# Shaping a helical minibinder against Asp-hemolysin

The target, Asp-hemolysin from Aspergillus: MAYENWISVHITNHTRDKIVKVQNAEVSWGKFYKTGDKDHEISAANVNETTVAIGGSADVSSCGRQDSPSGATGSIELWDNENKICKIVWDCPWGSQPNKFAVVDPHEDYWVQYDGWNRDGAGIGTVNVGIGFHG

The starting binder, 75 residues long: MLTEAQFDELLRLVDTATTPRQLEAAFIRFRRAMGDPEVRRELPELFRDASRAEYAALFRDFLERVRRRERRRRQ

Here is the predicted structure of the unmutated complex.
Amino acid sequence: MAYENWISVHITNHTRDKIVKVQNAEVSWGKFYKTGDKDHEISAANVNETTVAIGGSADVSSCGRQDSPSGATGSIELWDNENKICKIVWDCPWGSQPNKFAVVDPHEDYWVQYDGWNRDGAGIGTVNVGIGFHG
Amino acid sequence: MLTEAQFDELLRLVDTATTPRQLEAAFIRFRRAMGDPEVRRELPELFRDASRAEYAALFRDFLERVRRRERRRRQ
Repeated sequence: MAYENWISVHITNHTRDKIVKVQNAEVSWGKFYKTGDKDHEISAANVNETTVAIGGSADVSSCGRQDSPSGATGSIELWDNENKICKIVWDCPWGSQPNKFAVVDPHEDYWVQYDGWNRDGAGIGTVNVGIGFHG
Repeated sequence: MLTEAQFDELLRLVDTATTPRQLEAAFIRFRRAMGDPEVRRELPELFRDASRAEYAALFRDFLERVRRRERRRRQ
């Protein structure tokens, strides 16, 4: 009944002078939704319009489909202009299989920190992802 | 109630699906067409302990079981 399988990626931009953008958003199972309203599906194109202002934050959220064994599986990339900062991947399966969350291929000039995700349980939860620049 | 033609199309979608998106589309079509909410809710429970690699085979088997139930009801 409820959208038990879900993730919200809460992205905070700790850089001093870089605007962070979401690109290449993808879901293979489930959907993206407007944060706070799982009934409100949004497209990958809408997600790719997300920007994270200097010192600001933004959310990208995904969940399963109602009455379907979809769970939520997908990815987004975070970019600083022409520099790919990292790829964020998640898998929140239907049923009893464990959740997965990872930050993939982080760029050496940036730091990426995250916490708050659940390996076990129906939802991954809200994952706090912090981005900074070493330089 | 699903017709024989609707079952044929769903089975075709499952048999030709090569991506998760294509398989999910078949789930959505089934949910949209199946009027019995109990049957509709049976599908996700089928996958409770399954890996995603097993989904197509399980859904296919489920569709055949539902088809057999529908045929008996039409007697």

The site combines target strands bearing Trp29, Thr73 and Asp91 with target loops running from Arg65 to Gly71 and from Pro93 to Gln97. The binder faces it with helices 2, 3 and 4. All structures and binding effects here are computed, not measured, and may be mistaken.

Each step changes the template, meaning the best design so far. Target residues are labelled as such; all others belong to the binder.

## Around target Trp29 and Pro69

Step 1. On helix 4, Arg52 lies against target Trp29 and Pro93, hydrogen-bonds to target Thr73 and the Ser70 backbone, and forms a salt bridge with target Asp91. Tyr55 also touches target Trp29. Is complex formation favoured or disfavoured by Arg52 to Glu with Tyr55 to Phe?

Result: Disfavoured, in the prediction, and no reliable pose emerges. Placing a negative charge near target Asp91 is a plausible cause, though the lost tyrosine hydroxyl may contribute.

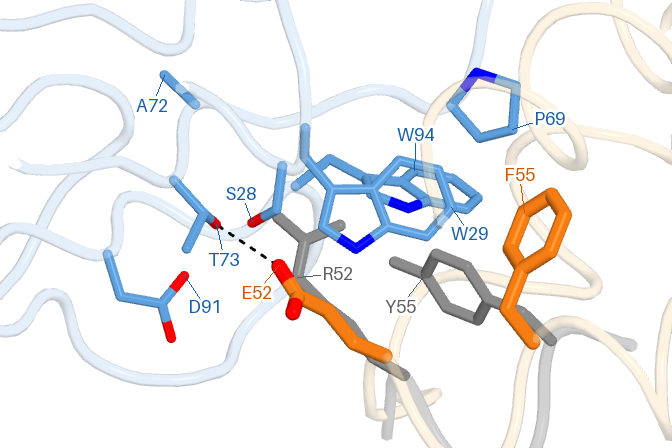
Arg52 to Glu and Tyr55 to Phe near target Trp29, Thr73 and Asp91, with old side chains gray, new ones orange and target residues blue. In every panel, a dashed line is a polar contact in that particular model; only those that persist from model to model count as bonds in the text.

Step 2. On helix 2, Leu23 rests against target Trp29, while Arg31 touches target Asp67 and hydrogen-bonds to the target Gln66 backbone. Should Leu23 to Asn with Arg31 to His be avoided?

Result: Yes, predicted binding drops, and the binder's placement becomes uncertain. Asparagine is more polar than leucine and histidine has less reach than arginine, so either could be responsible.

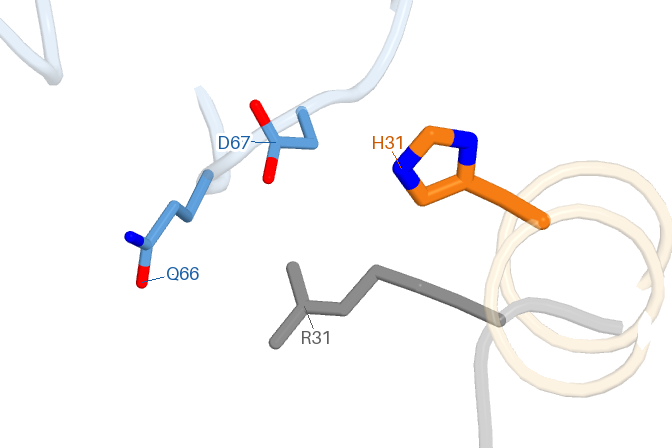
Arg31 to His beside target Gln66 and Asp67.

Step 3. Arg21 on helix 2 sits near another positive charge, target Arg65, and Phe47 on helix 3 meets target Pro69. Does Arg21 to Lys with Phe47 to Ser help or hurt?

Result: It hurts predicted binding badly, leaving no dependable pose. Since lysine keeps the charge, suspicion falls on losing the aromatic ring against proline, but the changes are not tested separately.

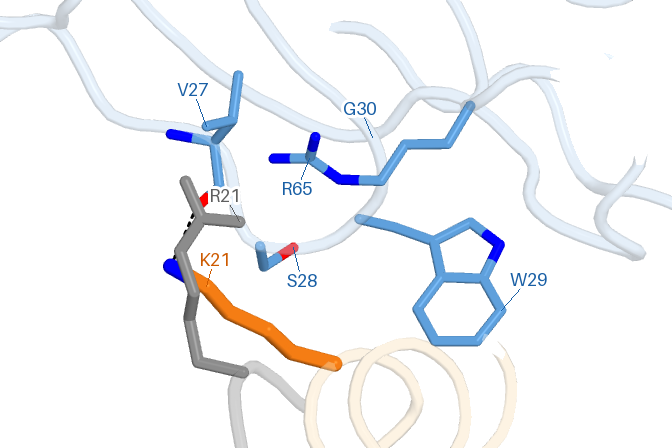
Arg21 to Lys near target Trp29 and Arg65.

Step 4. Neither Leu43 on helix 3 nor Asp61 on helix 4 touches the target consistently. Does Leu43 to Phe with Asp61 to Ala do anything to binding at all?

Result: Yes, it greatly strengthens predicted binding, and both changes enter the template. Phe43 reaches target Pro69, while Ala61 makes no lasting contact. The larger ring probably buries more of the proline, although alanine could also help by stabilising its helix.

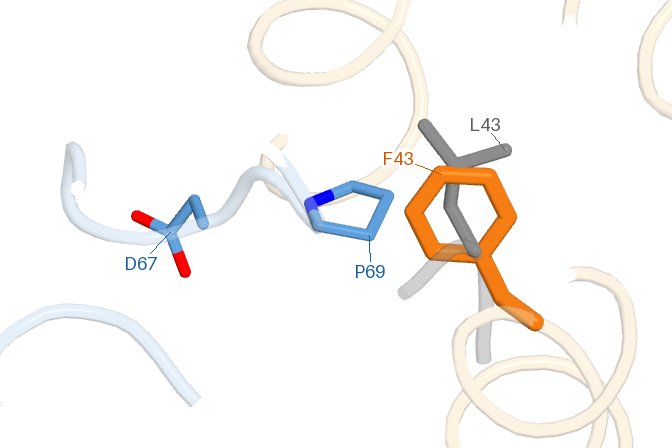
Leu43 to Phe beside target Asp67 and Pro69.

## The rim and the binder's loops

Step 5. Leu23 now only grazes target Trp29. Asp49, in a loop, hydrogen-bonds to target Ser96 and, through its backbone, to target Gln97. Is complex formation favoured or disfavoured by Leu23 to Lys with Asp49 to Ser?

Result: Strongly disfavoured, by prediction, with no trustworthy pose. Lysine may fit poorly in a hydrophobic position, or serine may hold the target loop less well.

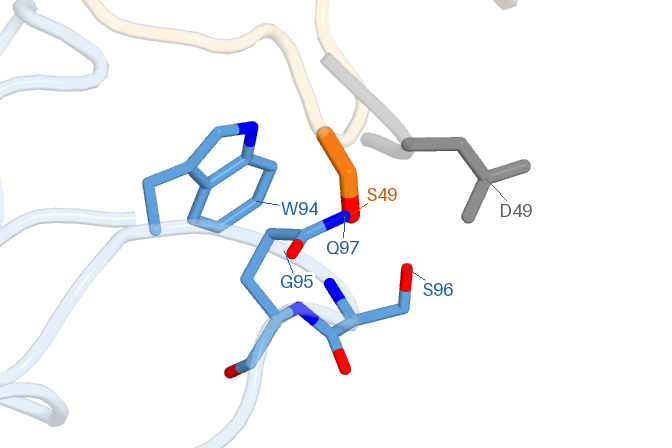
Asp49 to Ser, overlaid on the template's pose, near target Ser96 and Gln97.

Step 6. Arg32 on helix 2 forms a salt bridge with target Asp67. Should Arg32 to Met be avoided?

Result: Yes, computed binding drops sharply, and the binder cannot be placed reliably. Methionine is long but uncharged, which suggests that positive charge matters near this aspartate.

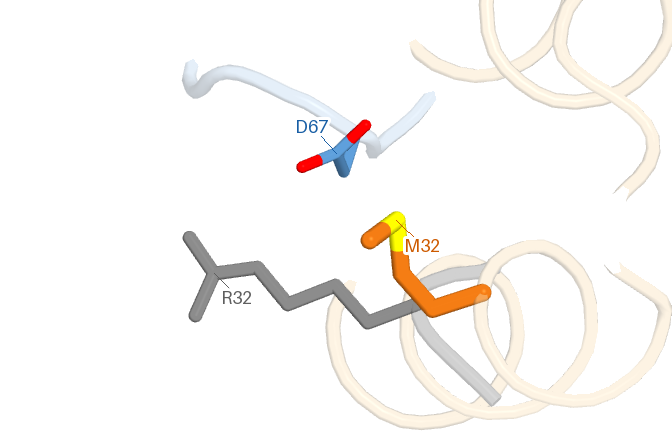
Arg32 to Met, overlaid on the template's pose, beside target Asp67.

Step 7. Met34 sits in the loop after helix 2, without a lasting target contact. Does Met34 to Glu help or hurt?

Result: It helps predicted binding and joins the template. Glu34 makes no lasting contact either. Elsewhere, Arg21 settles against target Arg65, while Ile28 leaves that residue and Pro44 leaves target Trp94. These shifts do not clearly explain the gain.

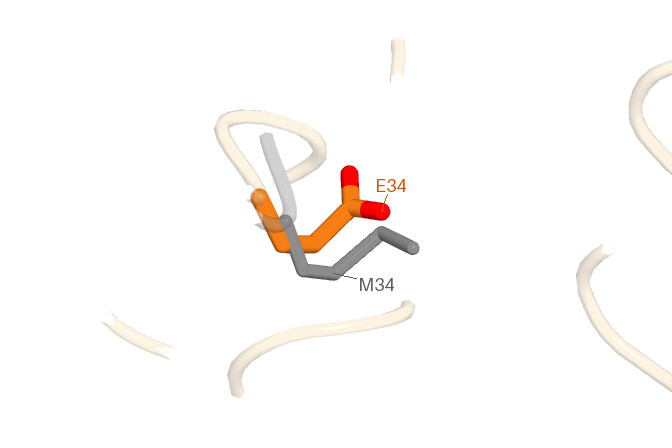
Met34 to Glu, with no target residue close enough to draw.

Step 8. Ser51, in the loop before helix 4, has no consistent partner on the target. Does Ser51 to Pro do anything to binding at all?

Result: Not really; it is predicted to be neutral, and the template keeps serine. Pro51 also lacks a partner. Pro44, Phe47 and Arg48 gain contact with target Trp94, perhaps offsetting the loss of Tyr55's hydrogen bond to the target Pro69 backbone.

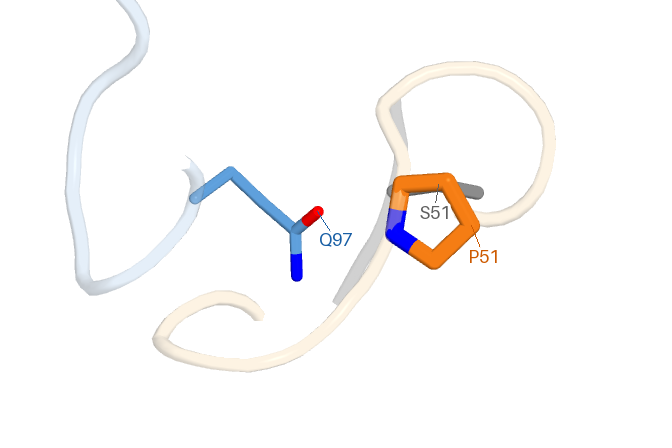
Ser51 to Pro near target Gln97.

## Helices 2 and 4 and the target loops

Step 9. Phe27 on helix 2 lies against target Ser68 and Pro69, and Arg48 on helix 3 hydrogen-bonds through its backbone to target Ser96. Is complex formation favoured or disfavoured by Phe27 to Ile with Arg48 to Lys?

Result: Strongly disfavoured, as modelled. Ile27 touches target Pro69 but not Ser68, and Lys48 keeps only the backbone-to-backbone bond. Glu24 trades its contacts with target Trp29 and Gly30 for new ones with target Arg65 and Ser68, and Arg31 loses target Met1. Branched isoleucine may fill the ring's space poorly, though lysine could share the blame.

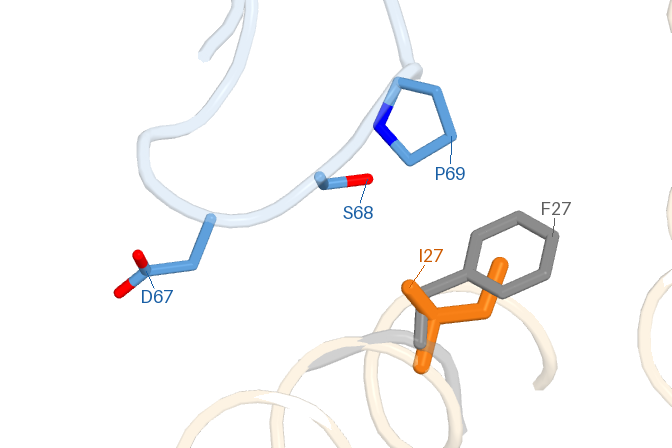
Phe27 to Ile beside target Ser68 and Pro69.

Step 10. Leu23 brushes target Trp29, while Tyr55 contacts target Trp29 and Pro69 and hydrogen-bonds to that proline's backbone. Should Leu23 to Asp with Tyr55 to Gln be avoided?

Result: Yes, expected binding drops steeply, and no convincing pose remains. Both changes remove nonpolar surface near the tryptophan, and aspartate may also unsettle helix 2.

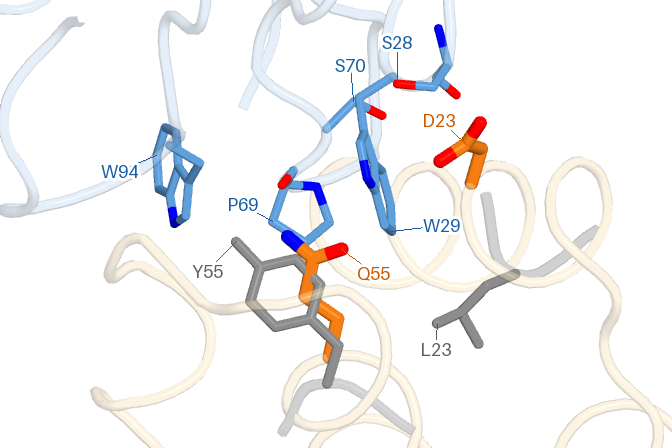
Tyr55 to Gln and Leu23 to Asp, overlaid on the template's pose, near target Trp29 and Pro69.

Step 11. Arg52 still engages target Trp29, Ser70, Thr73, Asp91 and Pro93. Does Arg52 to Lys help or hurt?

Result: Neither; predicted binding is about the same, and arginine stays. Lys52 keeps only the contact with target Trp29 and the bond to the target Ser70 backbone. Meanwhile Leu23 closes on target Trp29 and Pro44 on target Trp94. Either these gains compensate, or a long positive side chain is enough without the salt bridge.

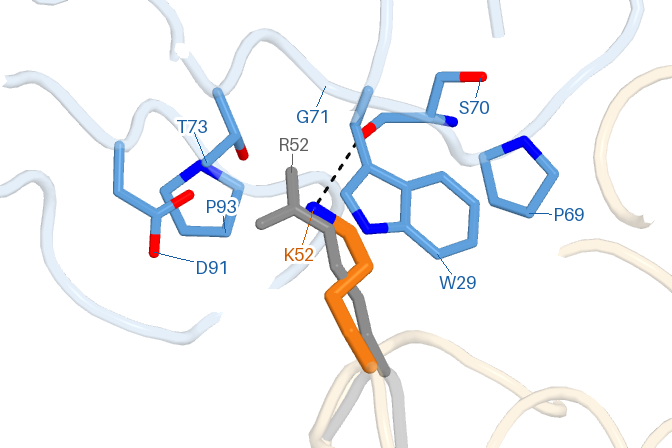
Arg52 to Lys among target Trp29, Ser70, Thr73 and Asp91.

Step 12. Phe27 covers target Ser68 and Pro69, and Arg52 stretches from target Trp29 to Asp91. Does Phe27 to Val with Arg52 to Val do anything to binding at all?

Result: Yes, it greatly weakens predicted binding, and the pose is unresolved. Valine probably lacks the reach for either role and is less suited to helices, but each position's share is unknown.

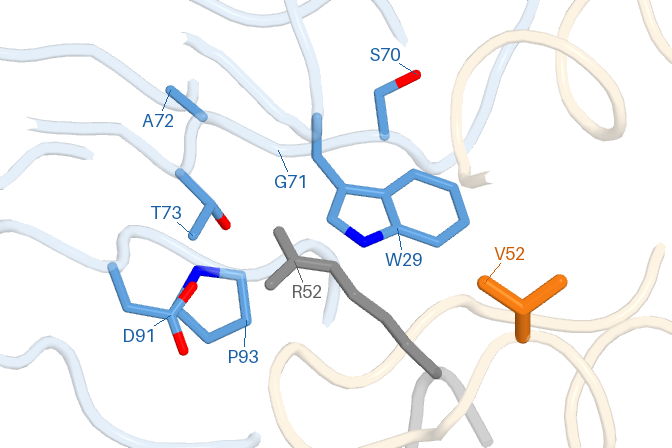
Arg52 to Val, overlaid on the template's pose, near target Trp29, Thr73 and Asp91.

Step 13. Glu24 on helix 2 touches target Trp29, hydrogen-bonds to target Ser70 and the Gly30 backbone, and forms a salt bridge with target Arg65. Asp49 bonds to target Ser96. Is complex formation favoured or disfavoured by Glu24 to Tyr with Asp49 to His?

Result: Heavily disfavoured in the prediction, with no settled placement. Both changes replace a carboxylate with a bulkier ring, which likely disrupts polar contacts at one or both positions.

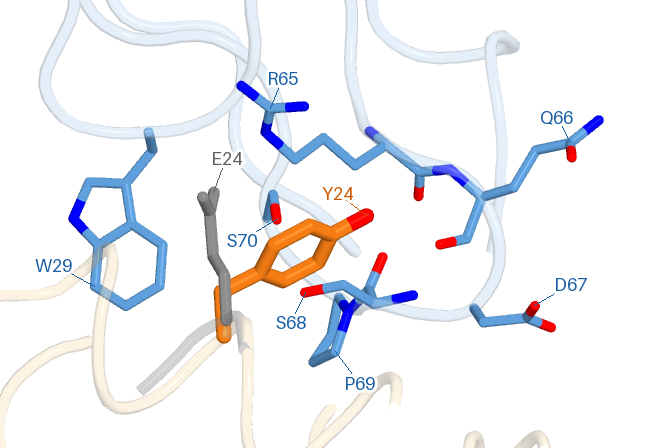
Glu24 to Tyr, overlaid on the template's pose, near target Trp29, Arg65 and Ser70.

Step 14. Ala26 on helix 2 makes no persistent target contact. Should Ala26 to Leu be avoided?

Result: Yes, modelled binding drops a long way. Leu26 also stays off the target. Leu23 and Phe27 gain contact with target Trp29, and Glu24 moves against target Arg65 as Arg21 leaves it. The contacts do not explain the loss; crowding within the binder is one possibility.

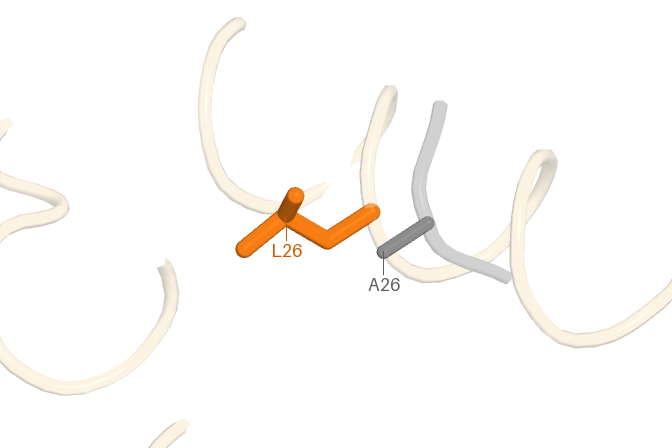
Ala26 to Leu, with no target residue near enough to show.

Step 15. Glu24 and Arg52 both touch target Trp29, and pair with target Arg65 and Asp91 respectively. Does Glu24 to Tyr with Arg52 to Val help or hurt?

Result: It hurts severely, by prediction, and no credible pose is found. Neither replacement can form a salt bridge, so both polar networks probably suffer.

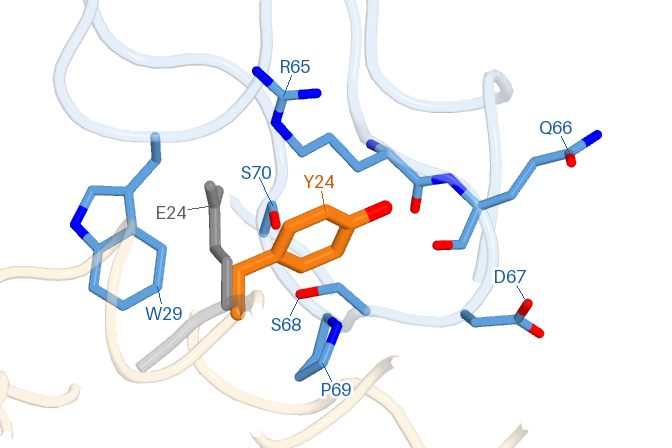
Glu24 to Tyr, placed on the template's pose, beside target Trp29 and Arg65.

Step 16. Tyr55 rests against target Trp29 and Pro69 and bonds to the latter's backbone. Does Tyr55 to Arg do anything to binding at all?

Result: Yes, it weakens predicted binding. Arg55 keeps the tryptophan contact and the hydrogen bond but no longer lies against the proline. Helix 2 gains contacts with target Ser28 and Trp29 while losing others, including Arg31's salt bridge to target Asp67. The aromatic ring seems to offer a fit that flexible arginine cannot.

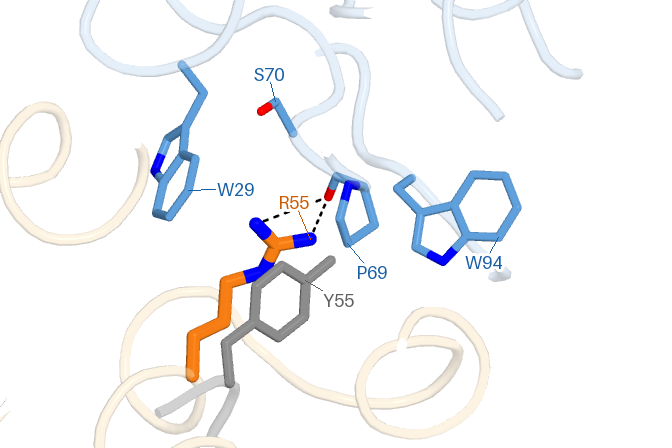
Tyr55 to Arg beside target Trp29 and Pro69.

## The whole interface

The best design carries Leu43 to Phe, Asp61 to Ala and Met34 to Glu. It is predicted to bind far better than the start, with a confidently modelled interface.

Its sequence: MLTEAQFDELLRLVDTATTPRQLEAAFIRFRRAEGDPEVRREFPELFRDASRAEYAALFRAFLERVRRRERRRRQ

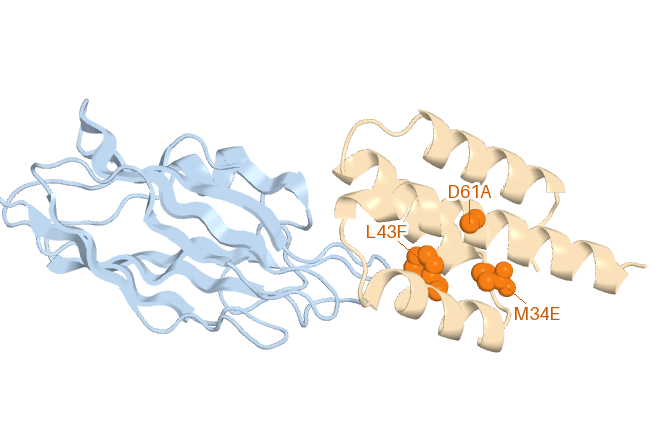
The final complex, with the target pale blue, the binder pale orange and side chains that differ from the start as orange spheres.

What does this target want from a binder? The predictions favour aromatic rings around target Pro69, supplied by Phe27, Phe43, Phe47 and Tyr55. Only Tyr55 is tested alone, but every step that removes one of these rings fares worse.

They also favour complementary charges: Glu24 by target Arg65, arginines at 31 and 32 near target Asp67, and arginine or lysine at 52 alongside target Trp29. The evidence for Glu24 and Arg31 comes from paired changes, and Arg32's salt bridge belongs to an earlier template. At the edges, Pro20 meets target Ser28 and Trp29, while Asp49 and the Arg48 backbone hold target Ser96.

Positions outside the contact surface count too, with glutamate preferred to methionine at 34 and alanine to leucine at 26. The predictions argue against stripping the aromatic cluster, removing the paired charges and, more tentatively, putting polar side chains at 23.